Fitting an antibody Fv to a DUF768 protein

How do you grip a surface crowded with carboxylates? Each one a binder covers loses contact with water and needs a hydrogen bond or countercharge in return. That is the problem posed by this site on a DUF768 domain-containing protein from Alphaproteobacteria, where helices and loops carry many acids, a few nonpolar residues and an arginine.

Target sequence: MSQKAQQFVDDWIDTHIHAEGYQPEGDNSEAAMRAEQCRAMAEIQGISHSEIEESVGDLVGYMADAIERANDAEIQRLSAKDD

Starting Fv: VH: DVQLQESGPSLVKPSQTLSLTCSVTGDSVSKNYWSWIRKFPGNRLEYMGYVYSNGYTYYNPSLKSRISITRDTSKNQYYLDLNSVTTEDTATYYCANRRLRYWGQGTLVTVSA VL: DIVLTQSPATLSVTPGNSVSLSCRASQSIRENLHWYQQKSHESPRLLIKFASTRLSGIPSRFSGSGSGTDFTLSINSVETEDFGMYFCQQTGRTPYTFGGGTKLEIK

Here is the predicted structure of the unmutated complex.
């Protein structure tokens, strides 16, 4: 149920969300695109829109957090190499 | 930079609607997420909900039937309405942005007969 | 609902010493845990996002670690301005929840 939806979304993020090119601060267009891609795949797997929202909340916001984490991790990785 | 300020009554009677305003400067309420959080006596924090730029709202299920979060982009303000309050709703209410980096100063609302 | 249990409830420390504050989640929230400081008469201040990422402007004596269910905020060489309440918050599953807080006070 909500645990299945949670796991699906987190697995999808692990597979598809990586540090990629520049995205302006406050711009959620990549997050919105990724949310639609994830939602479409979830529907194919029989996971409804409402099940996703009951687990992670607004999927666009959840994707924005995932993108931010990926970008922050890459920045830290590059900073460690500059020494 | 970004500043948030709560305003509204400090005293509300039981069964009435608690209505608060958050005035935002330095950013637009038409972008991103804008949240309400409250802190009860005894230091317990509760995330109440948010409104997102596309009009989508999230409400804590414990408040779902009583809470409404709306915005007015022309005034650059967003609002909390909490219906049918009881003394258990006495708390300090904060507005904050989605990332919770910018918080208002908080406003104490007491619910008392 | 995911319960965040913070321990200890109160931690007394002499300035200059180091401390660790614990936050334990009732279910895995991966890295979706955030740490806040709230001093008397102030609003909460975000210190650490996503378990270990320190915000710009936060002193390097603050660090966060952990994932899954067990998380730690460490403060090396506590300074007098560090005394106050510390809260953890999770955003891994709705409803978003806060821990009960740890009070850091002078010994």
């Amino acid at each position: 149920m909500s645990q299945k939806a949670q796991q699906f979304v987190d697995d999808w993020i692990d597979t598809h969300i990586h540090a990629e090119g520049y995205q302006p601060e406050g711009d959620n267009s990549e997050a919105a695109m990724r949310a639609e891609q994830c939602r479409a795949m979830a529907e194919i797997q029989g996971i409804s829109h409402s099940e996703i929202e009951e687990s992670v909340g607004d999927l666009v916001g959840y994707m924005a957090d995932a993108i931010e984490r990926a970008n922050d991790a890459e920045i830290q990785r590059l900073s460690a190499k500059d020494d | 930079d970004v500043q948030l300020q709560e305003s509204g009554p400090s005293l509300v009677k039981p069964s009435q609607t608690l209505s608060l305003t958050c005035s935002v400067t330095g950013d637009s309420v038409s972008k991103n997420y804008w949240s309400w959080i409250r802190k009860f006596p005894g230091n317990r924090l509760e995330y109440m909900g948010y409104v997102y730029s596309n009009g989508y709202t999230y409400y804590n299920p414990s408040l779902k039937s009583r809470i409404s979060i709306t915005r007015d982009t022309s005034k650059n303000q967003y609002y909390l309405d909490l219906n049918s309050v009881t003394t258990e709703d006495t708390a300090t209410y904060y507005c904050a942005n989605r990332r919770l980096r910018y918080w208002g100063q908080g406003t104490l609302v007491t619910v008392s007969a | 609902d995911i319960v965040l249990t913070q321990s200890p409830a109160t931690l007394s420390v002499t300035p200059g010493n180091s401390v660790s504050l614990s936050c334990r989640a009732s279910q895995s929230i991966r890295e979706n845990l955030h740490w806040y400081q709230q001093k008397s008469h102030e609003s909460p201040r975000l210190l650490i996002k996503f378990a270990s990422t320190r915000l710009s402007g936060i002193p390097s004596r603050f660090s966060g670690s952990g994932s899954g269910t067990d998380f730690t905020l460490s403060i090396n060489s506590v300074e007098t301005e560090d005394f106050g309440m510390y809260f953890c918050q999770q955003t891994g599953r709705t409803p978003y929840t806060f821990g009960g807080g740890t009070k850091l006070e002078i010994k």

Binder residues carry H: for the heavy chain or L: for the light chain, target residues have no prefix, and numbering is sequential along each chain. Each round applies its swaps to the template, the best design so far. Every structure and effect described here comes from computational prediction, with nothing measured.

Round 1. Problem: What does a larger ring in CDR-H2, H:Y52->W, do? Solution: Predicted binding is unchanged, and the template stays. The tyrosine hydrogen-bonds to N28 and rests against V60, while tryptophan lies against both without that bond. Added packing may offset the lost polar contact.

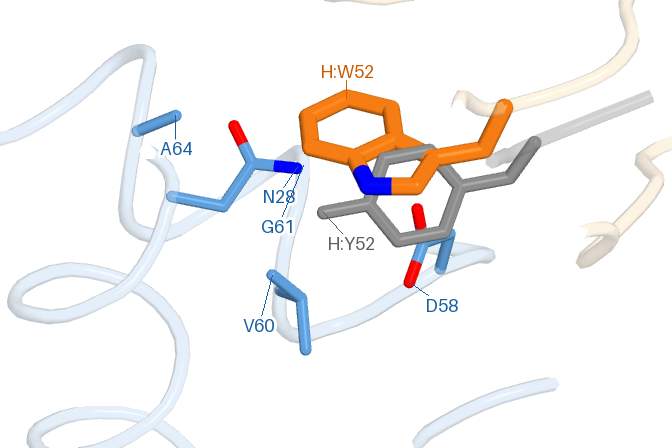
H:Y52->W near N28, V60 and A64, with the old side chain gray, the new one orange and target residues blue. Only one of the repeated predictions is pictured each time, with dashes for its possible hydrogen bonds; the text counts only contacts that most of the models share.

Round 2. Problem: How does H:R99->V in CDR-H3 fare? Solution: The variant is predicted to bind far more weakly and is dropped. The arginine forms a salt bridge with E68 on a target helix. Valine has neither the reach nor the charge for this, a likely cause, although the variant cannot be placed reliably on the target.

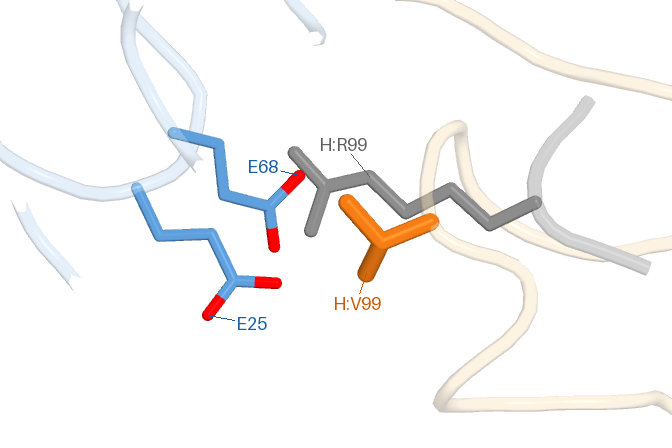
H:R99->V with target residues E25 and E68.

Round 3. Problem: What follows from L:F50->M in CDR-L2? Solution: The modelled interaction gets much weaker, so phenylalanine stays. Its ring lies against D65, E68 and R69, showing that charged residues also offer packing surface. No dependable structure emerges with methionine, which may be too flexible to replace a flat ring.

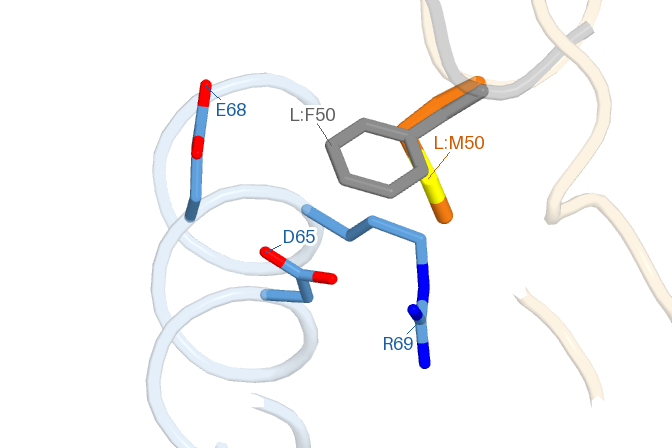
L:F50->M overlaid on the template's pose, beside D65, E68 and R69.

Round 4. Problem: What is the effect of L:N32->E/L:G92->L, in CDR-L1 and CDR-L3? Solution: Predicted binding is greatly reduced, and neither swap is kept. In the template, L:N32 hydrogen-bonds to R69 and the L:G92 backbone to Q6; the variant's contacts are uncertain. Glutamate might be repelled by the acidic surface, or leucine might crowd the loop, but their effects cannot be separated.

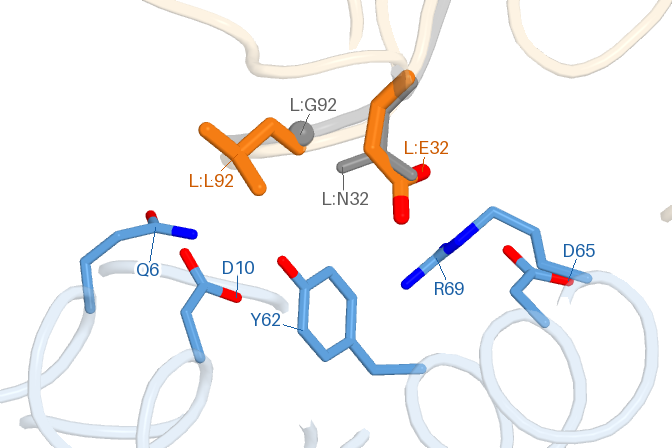
L:N32->E/L:G92->L overlaid on the template's pose, with Q6, Y62 and R69.

Round 5. Problem: What happens with H:Y52->W/L:T53->I, which adds a CDR-L2 swap to the tryptophan? Solution: Predicted binding stays about level, and the template stands. H:W52 trades the N28 hydrogen bond for packing against N28, V60 and A64. L:I53 meets D72 and A73, where threonine only grazed D72 and Q76. Meanwhile D58 loses its bond to H:Y33 and gains one to H:Y50, so the changes may cancel.

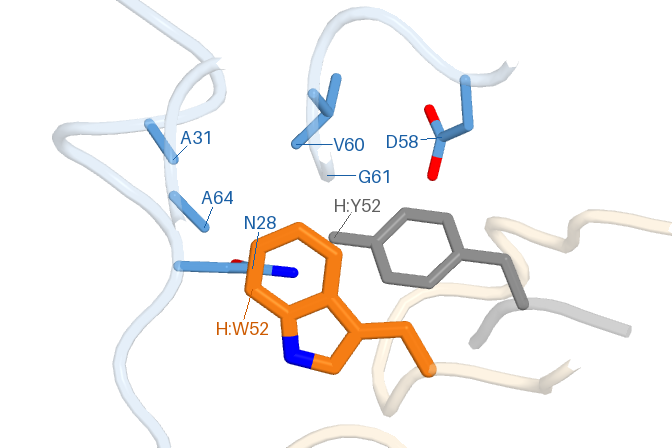
H:Y52->W among N28, A31, V60 and A64.

Round 6. Problem: How does the design respond to H:Y50->D/L:R93->K, in CDR-H2 and CDR-L3? Solution: It is predicted to bind more weakly, and the pair is set aside. H:Y50 leans on D58, whereas L:R93 merely brushes the target around Q6 and S55. Replacing a ring with a carboxylate beside D58 is the likelier cause, though neither swap is isolated and the new pose is unresolved.

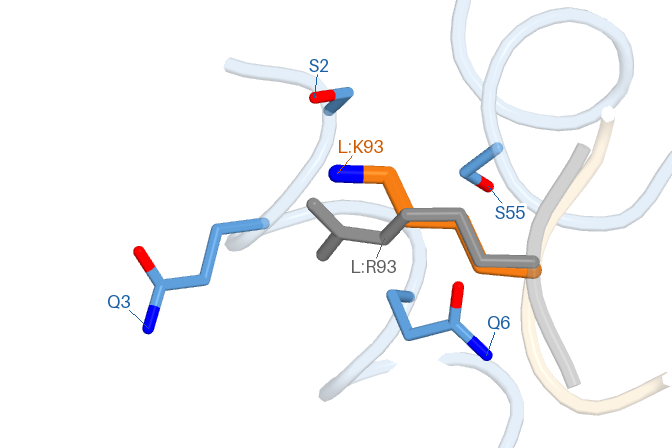
L:R93->K overlaid on the template's pose, near S2, Q3, Q6 and S55.

Round 7. Problem: L:F50->Y adds a hydroxyl to the CDR-L2 ring; what results? Solution: Predicted binding falls sharply, and L:F50 remains. The packing against D65, E68 and R69 gives way to an uncertain pose. Aromatic character alone appears insufficient, perhaps because the hydroxyl lacks room or is buried without a partner.

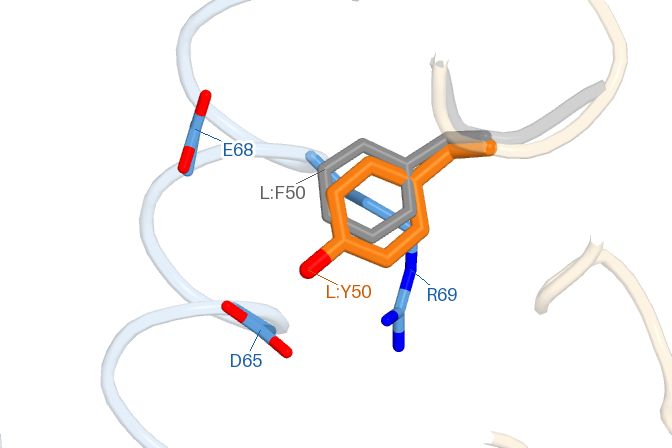
L:F50->Y overlaid on the template's pose, beside D65, E68 and R69.

Round 8. Problem: What comes of L:T94->N/L:Y96->M, both in CDR-L3? Solution: The modelled interaction becomes far weaker, and both are discarded. L:T94 hydrogen-bonds to the E54 backbone and pairs its own backbone with that of S55, while L:Y96 hardly reaches V56. Disturbing the threonine's bonds is a plausible cause, but there is no trustworthy variant structure to confirm it.

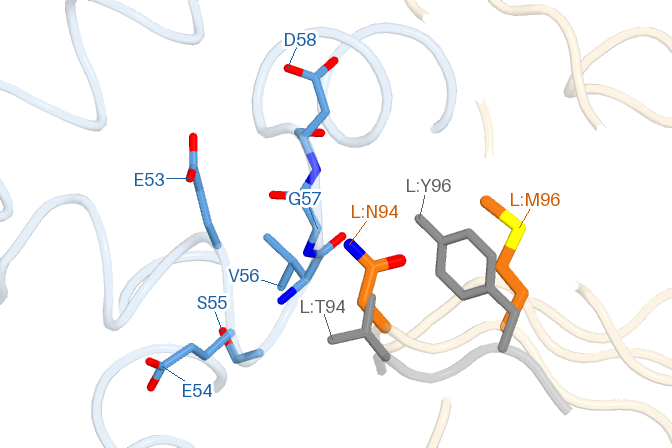
L:T94->N/L:Y96->M overlaid on the template's pose, along target residues E53 to D58.

Round 9. Problem: What about the single CDR-L3 swap L:T94->L? Solution: It is predicted to bind much more weakly, so threonine stays. Leucine is bulkier and has no hydroxyl to offer the backbone around E54 and S55. Its actual contacts are unclear, but the result suggests that this position suits a small polar side chain.

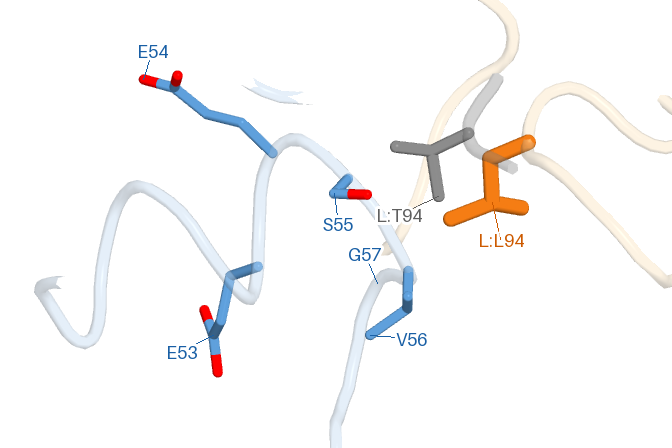
L:T94->L beside E54, S55 and V56.

Round 10. Problem: How does an aromatic residue in CDR-H3, H:R98->F, perform? Solution: Predicted binding is strongly reduced, and the swap is rejected. The arginine bonds to the G61 backbone and forms a salt bridge with D65. Phenylalanine can do neither and yields no convincing pose; lost charge or ring bulk could be responsible.

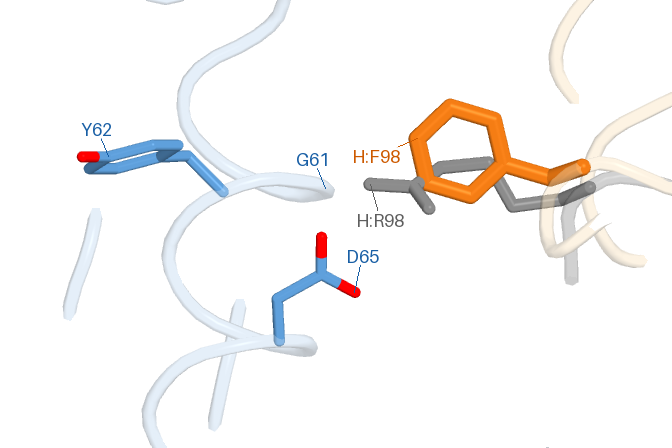
H:R98->F overlaid on the template's pose, with G61, Y62 and D65.

Round 11. Problem: What does a positive charge in CDR-L1, L:N32->K, do? Solution: The modelled interaction weakens greatly, and the template is retained. Asparagine hydrogen-bonds to R69, a basic residue amid the acids. Lysine's placement is uncertain, but it would plausibly repel R69, so the nearest partner may matter more than the site's overall charge.

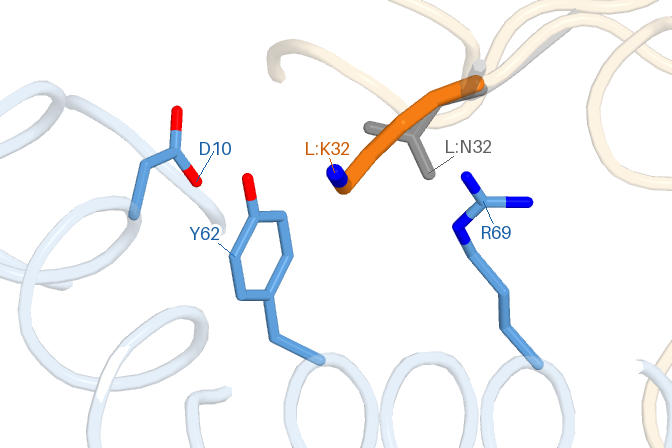
L:N32->K near D10, Y62 and R69.

Round 12. Problem: And a nonpolar residue there, L:N32->L? Solution: Predicted binding is reduced, though less severely than with lysine, and asparagine stays. The pose is again unsettled. Leucine avoids charge repulsion but cannot hydrogen-bond to R69 through its side chain. Together with rounds 4 and 11, this suggests a preference for a neutral polar group.

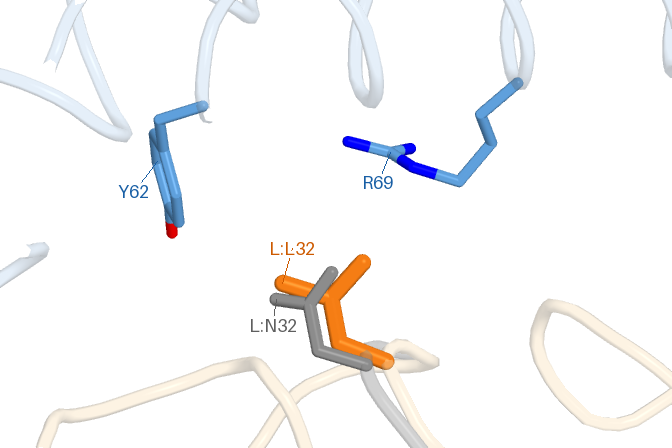
L:N32->L with Y62 and R69.

Round 13. Problem: What is the result of H:Y33->R in CDR-H1? Solution: The variant is predicted to bind more tightly and becomes the template. Tyrosine packed against and hydrogen-bonded to D58 and G61; arginine instead forms a salt bridge with D65, and the pose shifts. H:Y50 now bonds to D58 and the G61 backbone, and H:Y52 reaches A31. Hydrogen bonds from H:Y52 to the N28 side chain, L:G92 to Q6 and L:T94 to E54 are lost. The gain probably reflects a new charge pair, with H:Y50 taking over the old tyrosine's bonds.

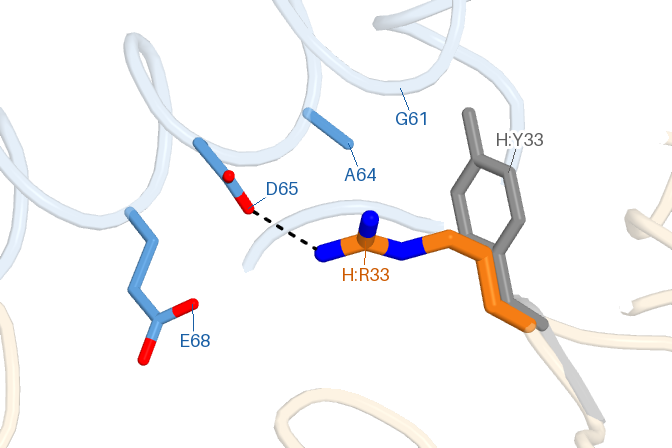
H:Y33->R near G61, D65 and E68, with the old binder overlaid on the new pose.

Round 14. Problem: How does H:N32->K/L:F50->W, in CDR-H1 and CDR-L2, affect this template? Solution: Predicted binding drops steeply, and the pair is not kept. H:N32 bonded to the D27 backbone, whereas lysine finds no lasting partner. Tryptophan lies against R69 and D72, giving up phenylalanine's contacts with D65 and E68. Bonds from L:T91 to D65 and L:Y96 to D58 also disappear. Either swap could contribute, though L:F50 has already proved sensitive.

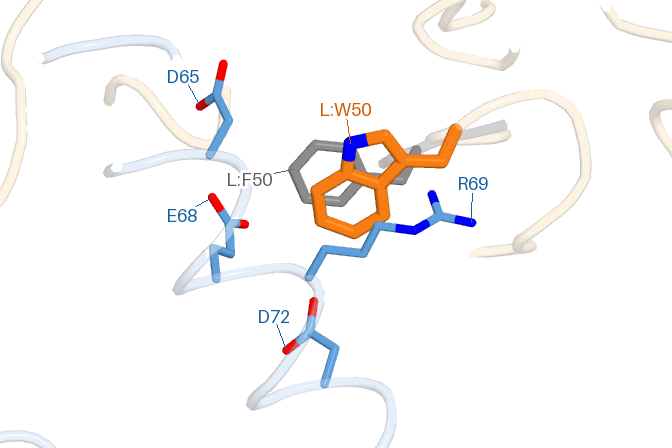
L:F50->W beside D65, E68, R69 and D72.

Round 15. Problem: What do tyrosines in CDR-L1 and CDR-L2, L:R30->Y/L:F50->Y, bring? Solution: The modelled interaction gets far weaker, leaving the template in place. L:R30 forms a salt bridge with D10 here, and L:F50 still covers D65, E68 and R69; the variant has no reliable pose. Since L:F50->Y alone was very costly in round 7, the price of losing the arginine is unknown.

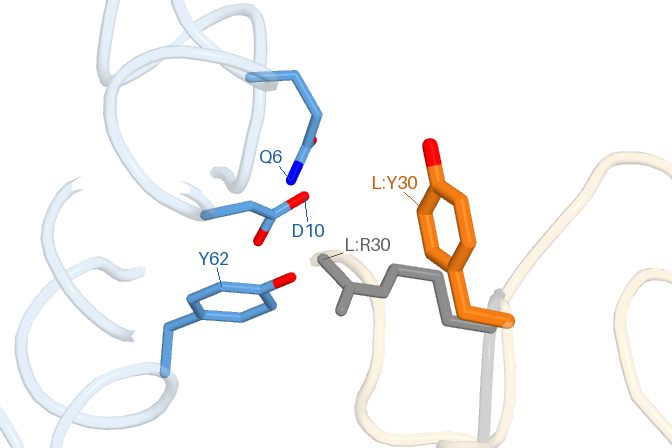
L:R30->Y overlaid on the template's pose, with Q6, D10 and Y62.

Round 16. Problem: What happens with H:N32->G/H:Y52->W, in CDR-H1 and CDR-H2? Solution: Predicted binding is improved, and both swaps enter the template. Glycine replaces asparagine's bond to the D27 backbone with a backbone-to-backbone bond to G26. H:Y52 had bonded to D27 and the backbone of N28 and A31; tryptophan bonds to the G26 backbone and spreads across E25, D27, N28, A31, V60 and A64. H:K31 and H:S53 also engage this target loop, although some hydrogen bonds elsewhere go. Tryptophan made no difference in round 1, so glycine may let the loops close together, or the shifted pose may suit the larger ring. Neither swap can be credited alone.

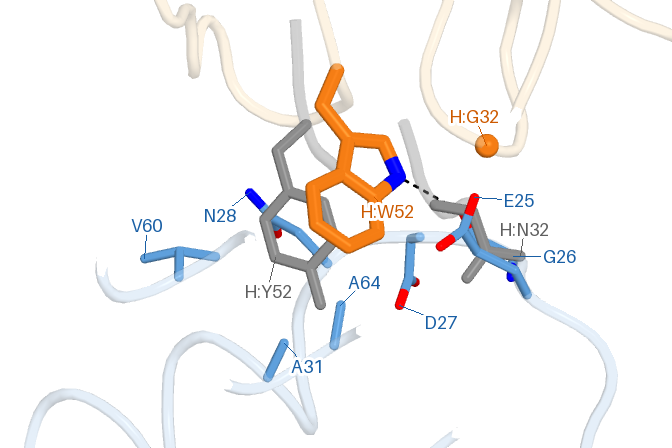
H:N32->G/H:Y52->W with E25 to N28, A31, V60 and A64.

Round 17. Problem: What is the outcome of H:N54->Q/H:R98->M, in CDR-H2 and CDR-H3? Solution: Predicted binding is essentially unchanged, so the template stays. Glutamine only skims N28, to which asparagine hydrogen-bonded. H:R98 has no steady target partner in this template, and neither does methionine. That may explain the contrast with round 10, when the arginine still held D65.

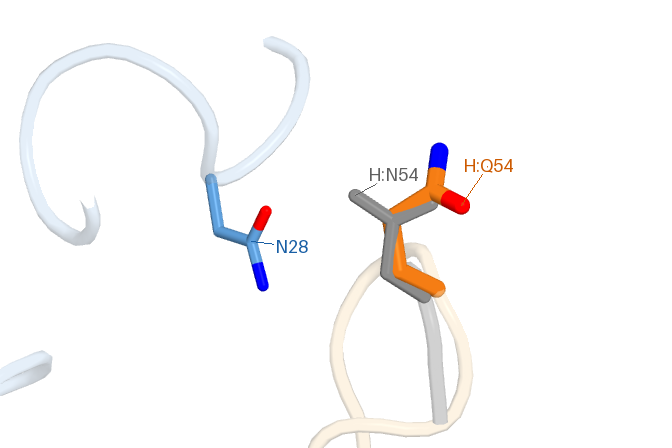
H:N54->Q beside N28.

Round 18. Problem: H:R99->A/L:Y96->R removes an arginine from CDR-H3 and adds one to CDR-L3; what follows? Solution: The variant is predicted to bind far more weakly and is discarded. H:R99 no longer had a stable contact, and alanine just grazes E68. L:Y96 packed against and hydrogen-bonded to D58, whereas arginine pairs with D65, and L:T94 loses its hold on S55, G57 and D58. Loosening this region probably outweighs the new salt bridge, although the swaps are not tested separately.

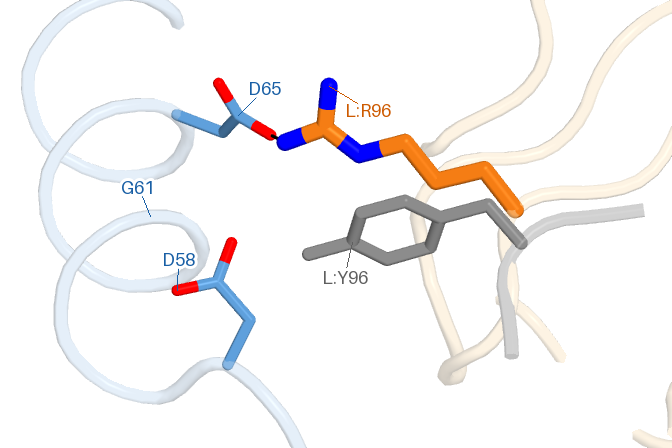
L:Y96->R near D58, G61 and D65.

The best design overall is the template from round 16, which carries H:N32->G/H:Y33->R/H:Y52->W. It is predicted to bind far more tightly than the start, with moderate confidence in the modelled interface.

Final Fv: VH: DVQLQESGPSLVKPSQTLSLTCSVTGDSVSKGRWSWIRKFPGNRLEYMGYVWSNGYTYYNPSLKSRISITRDTSKNQYYLDLNSVTTEDTATYYCANRRLRYWGQGTLVTVSA VL: DIVLTQSPATLSVTPGNSVSLSCRASQSIRENLHWYQQKSHESPRLLIKFASTRLSGIPSRFSGSGSGTDFTLSINSVETEDFGMYFCQQTGRTPYTFGGGTKLEIK

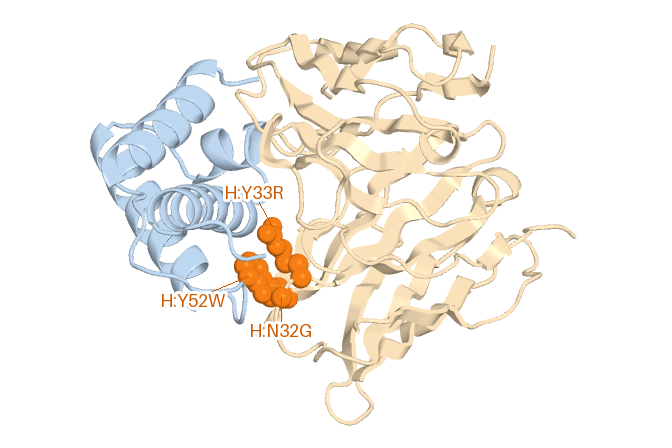
The whole final complex, with the target pale blue, the binder pale orange and side chains that differ from the start as orange spheres.

What does this target want? The predictions favor positive charges placed beside particular acids: H:R33 at E25 and D65, L:R30 near D10 and D14, and framework residue L:K49 at E68 and D72. They favor H:G32 and H:W52 as a pair against the loop from E25 to N28, with the broad ring extending to V60 and A64. Around D58, the tyrosines H:Y50, H:Y56, H:Y58 and L:Y96 supply packing and, in most cases, hydrogen bonds.

On the light chain, the predictions prefer phenylalanine at L:50, a neutral amide at L:32 facing R69, and a small polar threonine at L:94 against the target backbone. They argue against methionine or larger rings at L:50, charged or nonpolar residues at L:32 and bulk at L:94, and, less directly, against replacing the tyrosines beside D58. The CDR-H3 arginines matter in the starting pose but lack steady partners in the final one, so each charge is best judged by its neighbours in the current model.